Researcher: A tryptophan marks one end of the binding site on our target, a gamma-glutamylcyclotransferase family protein from Streptomycetaceae.

The target sequence is: MQTTDRQLPVFVYGTLRSGQGNYRHILAGHTTSERPAVLHGYKLLDSGVPFAVTGEGHRVVGEVMDVESSTWAEVLYRLDGLEGYHGREDNSLYVRAVRRVELADGSEIDAYVYLASQSTLSGRWLTRAPEVPGGDWLAAHAA

The starting minibinder, of 65 residues, is: MSEESREERREALEDFLRLLGLLANRIASYIRIAREKGMSPEEAIEFMSGSFRLLGVLIRAYLNA

How do they fit together?

Modeller: Two binder helices lie across the target, reaching from that tryptophan, Trp125, to its His25 and Leu82. All structures and binding changes here are computed, not measured, and reflect how a prediction rates each variant's interface.

Researcher: In the first round, does the S5E and L19A variant outperform the starting design?

Modeller: Yes, it is predicted to, and it becomes the best design so far. Binder position 5 has no lasting target contact either way. Ala19 touches the target's Trp125 as leucine does, although the binder loses hydrogen bonds to the backbone of target Ser119 and Leu82. A smaller side chain may sit more comfortably by the ring, but the two edits cannot be separated.

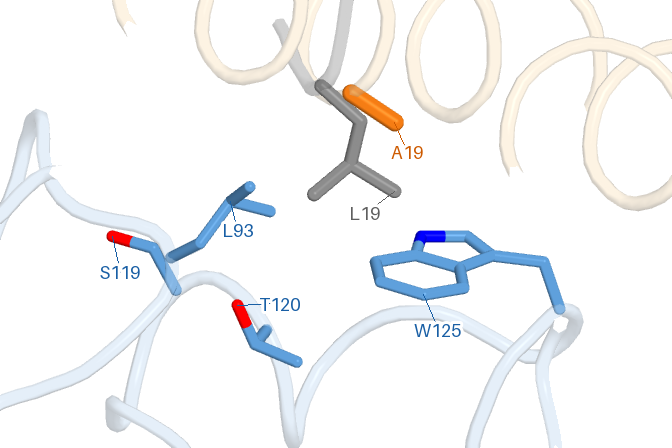
L19A is shown with the old side chain gray, the new one orange, and target Leu93, Ser119, Thr120 and Trp125 blue. Here and below, any dashes link polar atoms that lie close in one sampled model; a bond that most other predictions lack is treated as absent in the text.

Researcher: Do E8G and E36D favour binding or disfavour it?

Modeller: Neither, by prediction, so they are not kept. Binder position 8 makes no steady contact before or after. The shorter Asp36 gives up Glu36's salt bridge to target Arg78, which suggests that this pairing is dispensable.

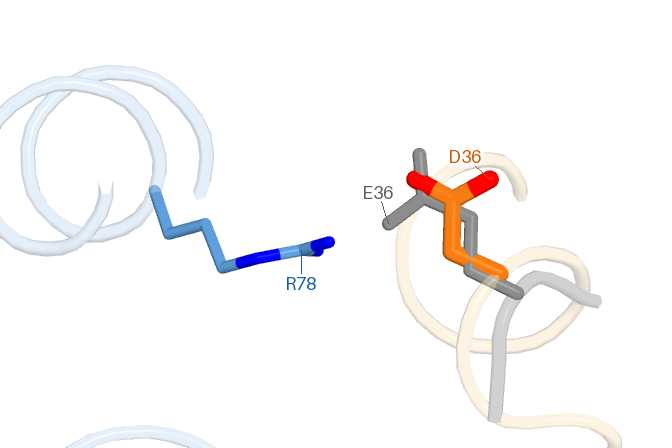
E36D is shown with target Arg78.

Researcher: Does G50L improve binding?

Modeller: No, predicted binding is worse. The binder's Gly50, in the second helix, just grazes the target loop at Gly48 and Val49. Leucine presses against target Thr15 and Val49, while binder Arg53 loses its hydrogen bond to that loop's backbone. The added bulk may disturb a close approach.

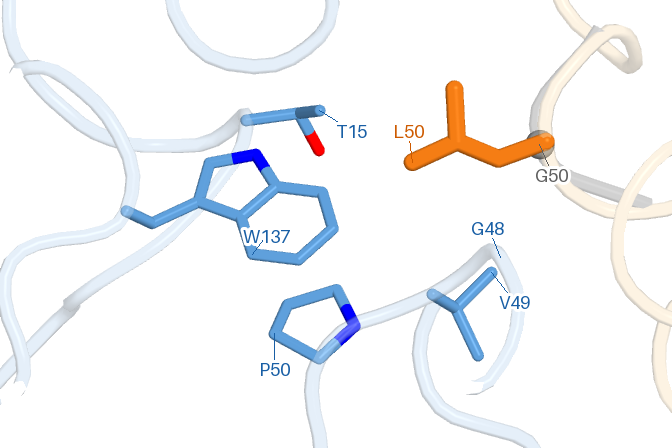
G50L is shown with target Thr15, Gly48, Val49, Pro50 and Trp137.

Researcher: What do E36N and G50V do to affinity?

Modeller: They reduce predicted affinity sharply. Binder Asn36 lacks the salt bridge to target Arg78, and Val50 now rests against target Val49. Since losing that bridge is tolerated in the second round, valine is the likelier cause, though it is not tested alone.

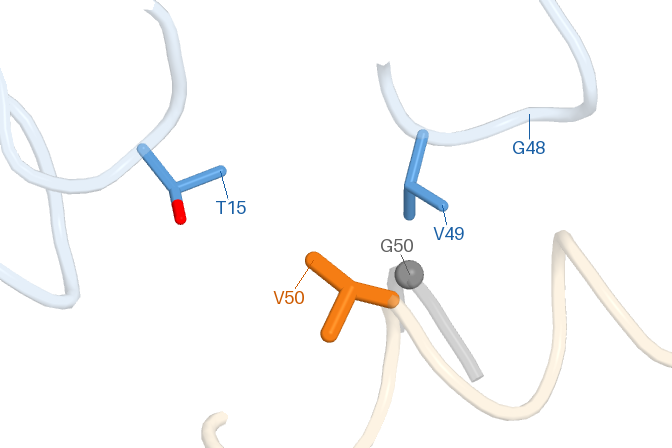
G50V is shown with target Thr15, Gly48 and Val49.

Researcher: Does the F47V variant outperform the best design so far?

Modeller: Yes, it is predicted to bind better, and the edit is carried forward. Binder Phe47 lies against target His25 and Leu82, whereas valine only brushes target Asn22. Farther away, binder Glu11 gains a salt bridge to target Arg124 and binder Asp15 meets target Gly123 and Arg124, while the bridge to target Arg78 goes. Removing the ring may let the helices settle differently.

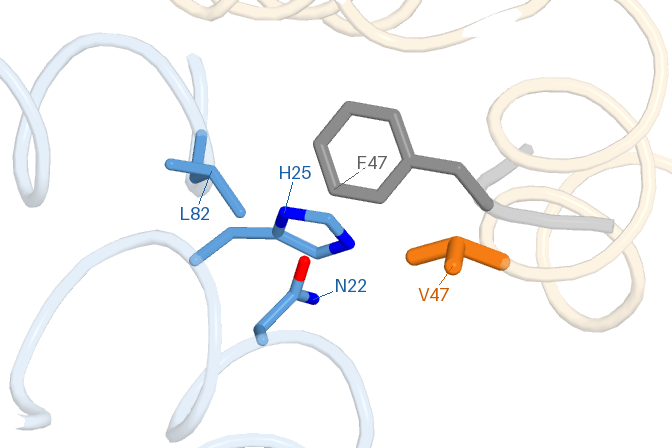
F47V is shown with target Asn22, His25 and Leu82.

Researcher: Do L54N and L58M favour binding or disfavour it?

Modeller: Neither, it seems from the prediction, so both leucines stay. Binder Leu54 touches target Ser47, Leu93 and Trp125; asparagine instead hydrogen-bonds to Ser47 and meets Val49. Binder Met58 keeps leucine's contact with Trp125. New polar bonds may offset the lost hydrophobic contact.

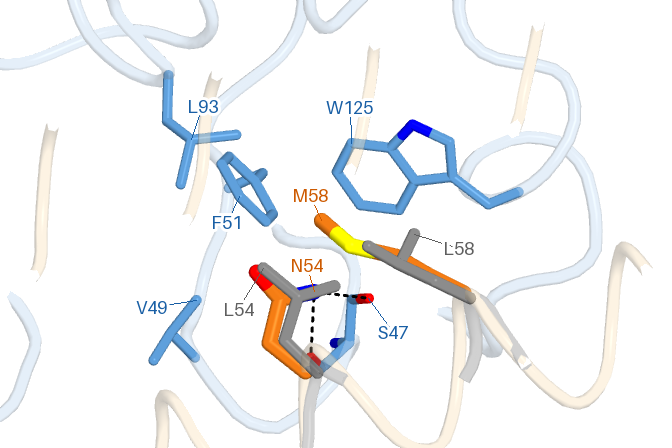
L54N and L58M are shown with target Ser47, Val49, Phe51, Leu93 and Trp125.

Researcher: Does G50W improve binding?

Modeller: No, it makes modelled binding far worse. Where glycine skims the loop, tryptophan reaches target Thr15, Val49 and Trp137. Meanwhile binder Tyr30 loses its hydrogen bond to target Asn22, and binder Ser29 fits less closely on target Gly81. The large ring probably wedges the binder out of position.

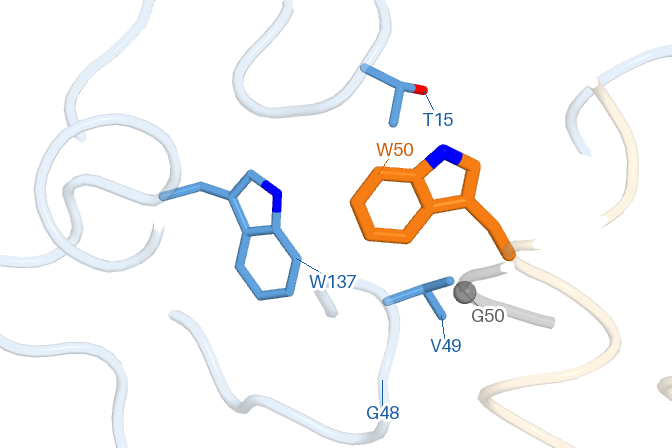
G50W is shown with target Thr15, Gly48, Val49 and Trp137.

Researcher: What does A61P do to affinity?

Modeller: It reduces predicted affinity. Binder Ala61 sits against target Trp125, but proline leaves that ring and only grazes target Arg128. Proline also lacks the backbone hydrogen that helices use for bonding, so it may distort the end of the second helix.

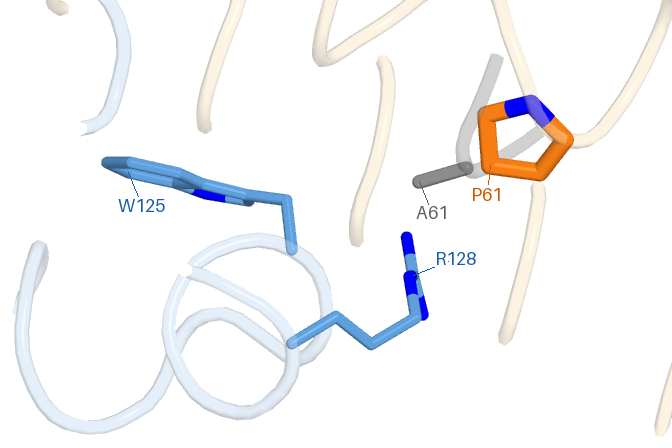
A61P is shown with target Trp125 and Arg128.

Researcher: Does the N25R variant outperform the best design so far?

Modeller: No, they are predicted to perform alike, and the binder keeps Asn25. Its hydrogen bond to the backbone of target Asn91 gives way to arginine's contact with target His86, apparently an even trade.

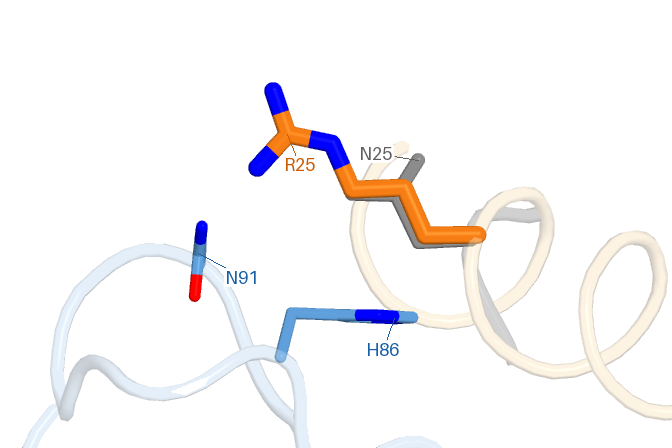
N25R is shown with target His86 and Asn91.

Researcher: Do N25I and E43R favour binding or disfavour it?

Modeller: They disfavour it in the prediction. Binder Ile25 touches target Asn91, but its side chain cannot make asparagine's hydrogen bond. Binder Arg43 bonds to target His25 as glutamate does. Binder Arg26 also loses its bond to the backbone of target Leu82. Those missing bonds may matter, but neither edit can be blamed alone.

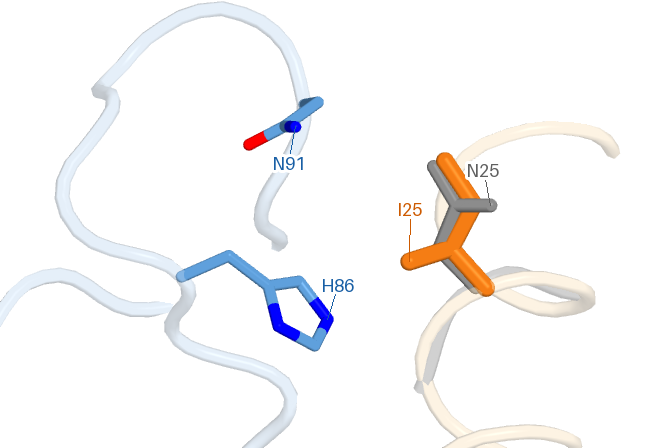
N25I is shown with target His86 and Asn91.

Researcher: Does L22N improve binding?

Modeller: No, binding is expected to worsen. Binder Leu22 nestles among target Asn91, Ser92, Leu93 and Ser119. Asparagine keeps the first three contacts and hydrogen-bonds to Ser119, but that probably fails to repay the cost of taking a polar amide out of water.

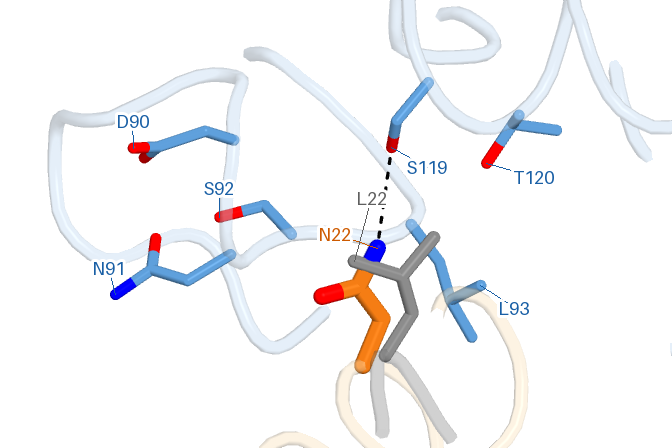
L22N is shown with target Asp90, Asn91, Ser92, Leu93, Ser119 and Thr120.

Researcher: What do I33K and E43M do to affinity?

Modeller: They lower computed affinity. Binder Ile33 covers target Tyr77, Arg78, Gly81 and Leu82, while lysine retains only Tyr77 and Gly81. Binder Met43 still touches target His25 but loses the hydrogen bond. Either loss could contribute, despite a new salt bridge from binder Lys37 to target Glu74.

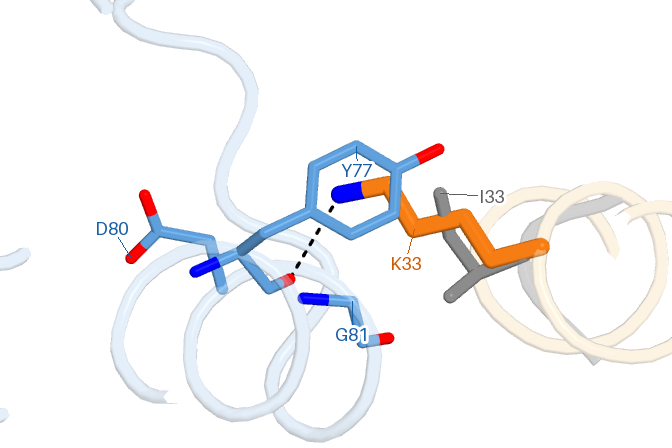
I33K is shown with target Tyr77, Asp80 and Gly81, with the old binder laid onto the new pose.

Researcher: Does the A19F and G50R variant outperform the best design so far?

Modeller: No, it is predicted to underperform by a wide margin. Binder Phe19 spreads beyond target Trp125 to Ser119, Thr120 and Gly123, and binder Arg50 bonds to the backbone of target Gly48 and reaches Trp137. However, the binder's Glu11 and Asp15 lose their polar links to target Arg124. Both edits enlarge small residues, so crowding at either is plausible.

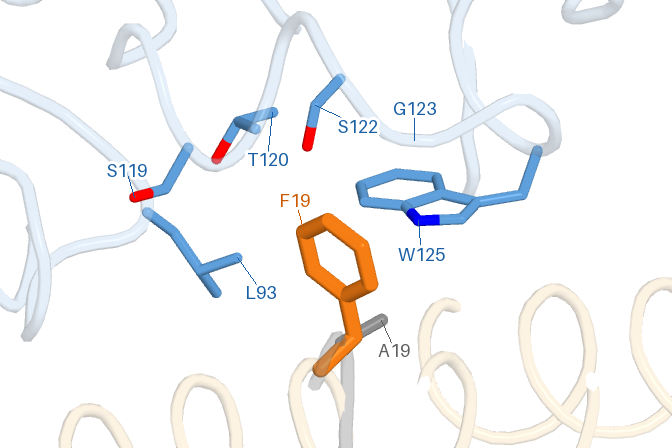
A19F is shown with target Leu93, Ser119, Thr120, Ser122, Gly123 and Trp125.

Researcher: Does R26S favour binding or disfavour it?

Modeller: It disfavours predicted binding. Binder Arg26 forms a salt bridge with target Glu83, bonds to the backbone of Leu82, and lies along Gly84, Leu93 and Tyr94. Serine hardly reaches this patch, suggesting that arginine's length and charge are useful here.

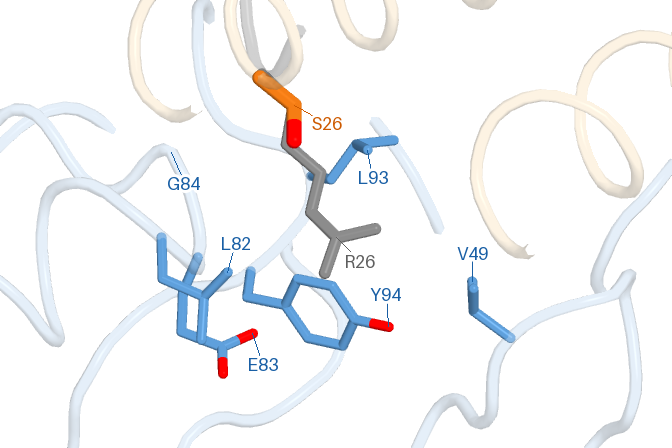
R26S is shown with target Val49, Leu82, Glu83, Gly84, Leu93 and Tyr94.

Researcher: Do D15I and G50V improve binding?

Modeller: No, modelled binding is much worse. Binder Ile15 still touches target Arg124, but lacks aspartate's bond to its backbone and the contact with Gly123. Binder Val50 again meets target Val49. This fits the other rounds with a side chain at position 50, although D15I may add to the cost.

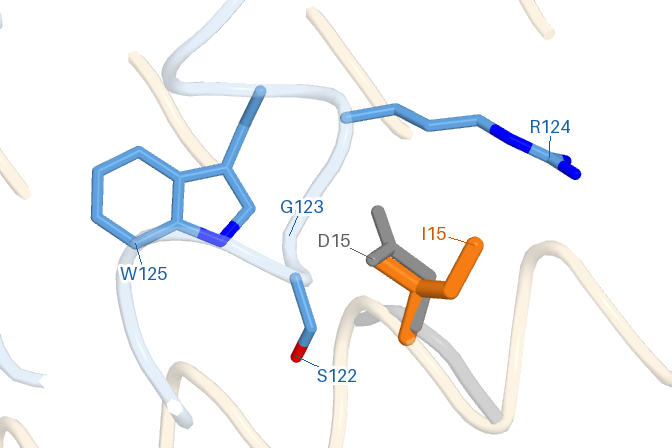
D15I is shown with target Ser122, Gly123, Arg124 and Trp125.

Researcher: What do A19L and E36R do to affinity?

Modeller: They reduce expected affinity. Binder Leu19 meets target Thr120 and Leu126 in place of Trp125, and binder Asp15 shifts from target Gly123 and Arg124 onto Trp125. Binder Arg36 swaps a hydrogen bond with target Tyr77 for a salt bridge with Glu74. The rearrangement suggests that leucine is too large, but the edits are confounded.

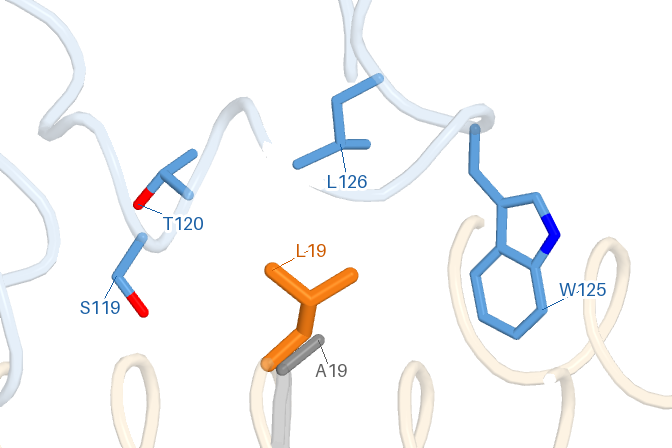
A19L is shown with target Ser119, Thr120, Trp125 and Leu126.

Researcher: Does the Y30Q and K37R variant outperform the best design so far?

Modeller: Yes, it is predicted to, and both edits are kept. Binder Gln30 stays against target Leu82 and bonds to its backbone, replacing tyrosine's bond to target Asn22. Binder Arg37, like lysine, bonds to the backbone of target His25 and lies beside the similarly charged Arg78. Elsewhere, binder Leu23 and Val47 gain contact with target Leu93 and His25 respectively, while binder Glu11 loses its salt bridge. Glutamine's new bond may help, but neither edit is tested alone.

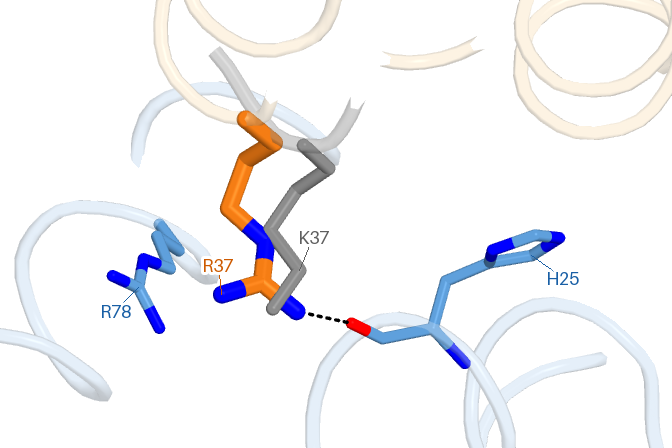
K37R is shown with target His25 and Arg78.

Researcher: Which design is best overall?

Modeller: The one carrying S5E, L19A, Y30Q, K37R and F47V. It is predicted to bind far better than the start, with a confidently modelled interface.

Its sequence is: MSEEEREERREALEDFLRALGLLANRIASQIRIARERGMSPEEAIEVMSGSFRLLGVLIRAYLNA

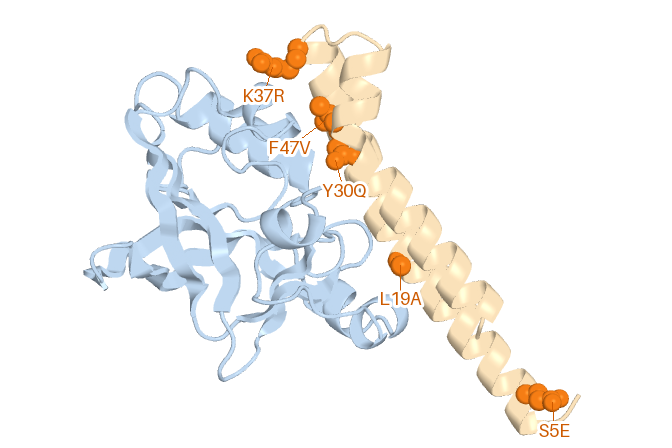
The final complex is shown with the target pale blue, the binder pale orange, and side chains that differ from the start as orange spheres.

Researcher: What does this target want from a binder?

Modeller: On the binder's first helix, the predictions favour a hydrophobic Leu22 against target residues 91 to 93, and a long, positive Arg26 at target Glu83. With less certainty, because the evidence comes from paired edits, they favour a small Ala19 beside target Trp125, a hydrophobic Ile33 over target Tyr77 and Leu82, and side chains that hydrogen-bond to the target backbone at binder positions 15 and 30.

On the second helix, they favour valine over phenylalanine at 47, alanine over proline at 61, and above all glycine at 50, next to the target's Gly48 and Val49. Binder Leu54 and Leu58 also meet target Trp125, though an asparagine and methionine pair does about as well.

The predictions argue against bulk at binder position 50, a polar replacement at 22, a short side chain at 26 and proline at 61. Extra contacts are no guarantee of better predicted binding, and this target often seems better suited by leaving room for the helices to lie close.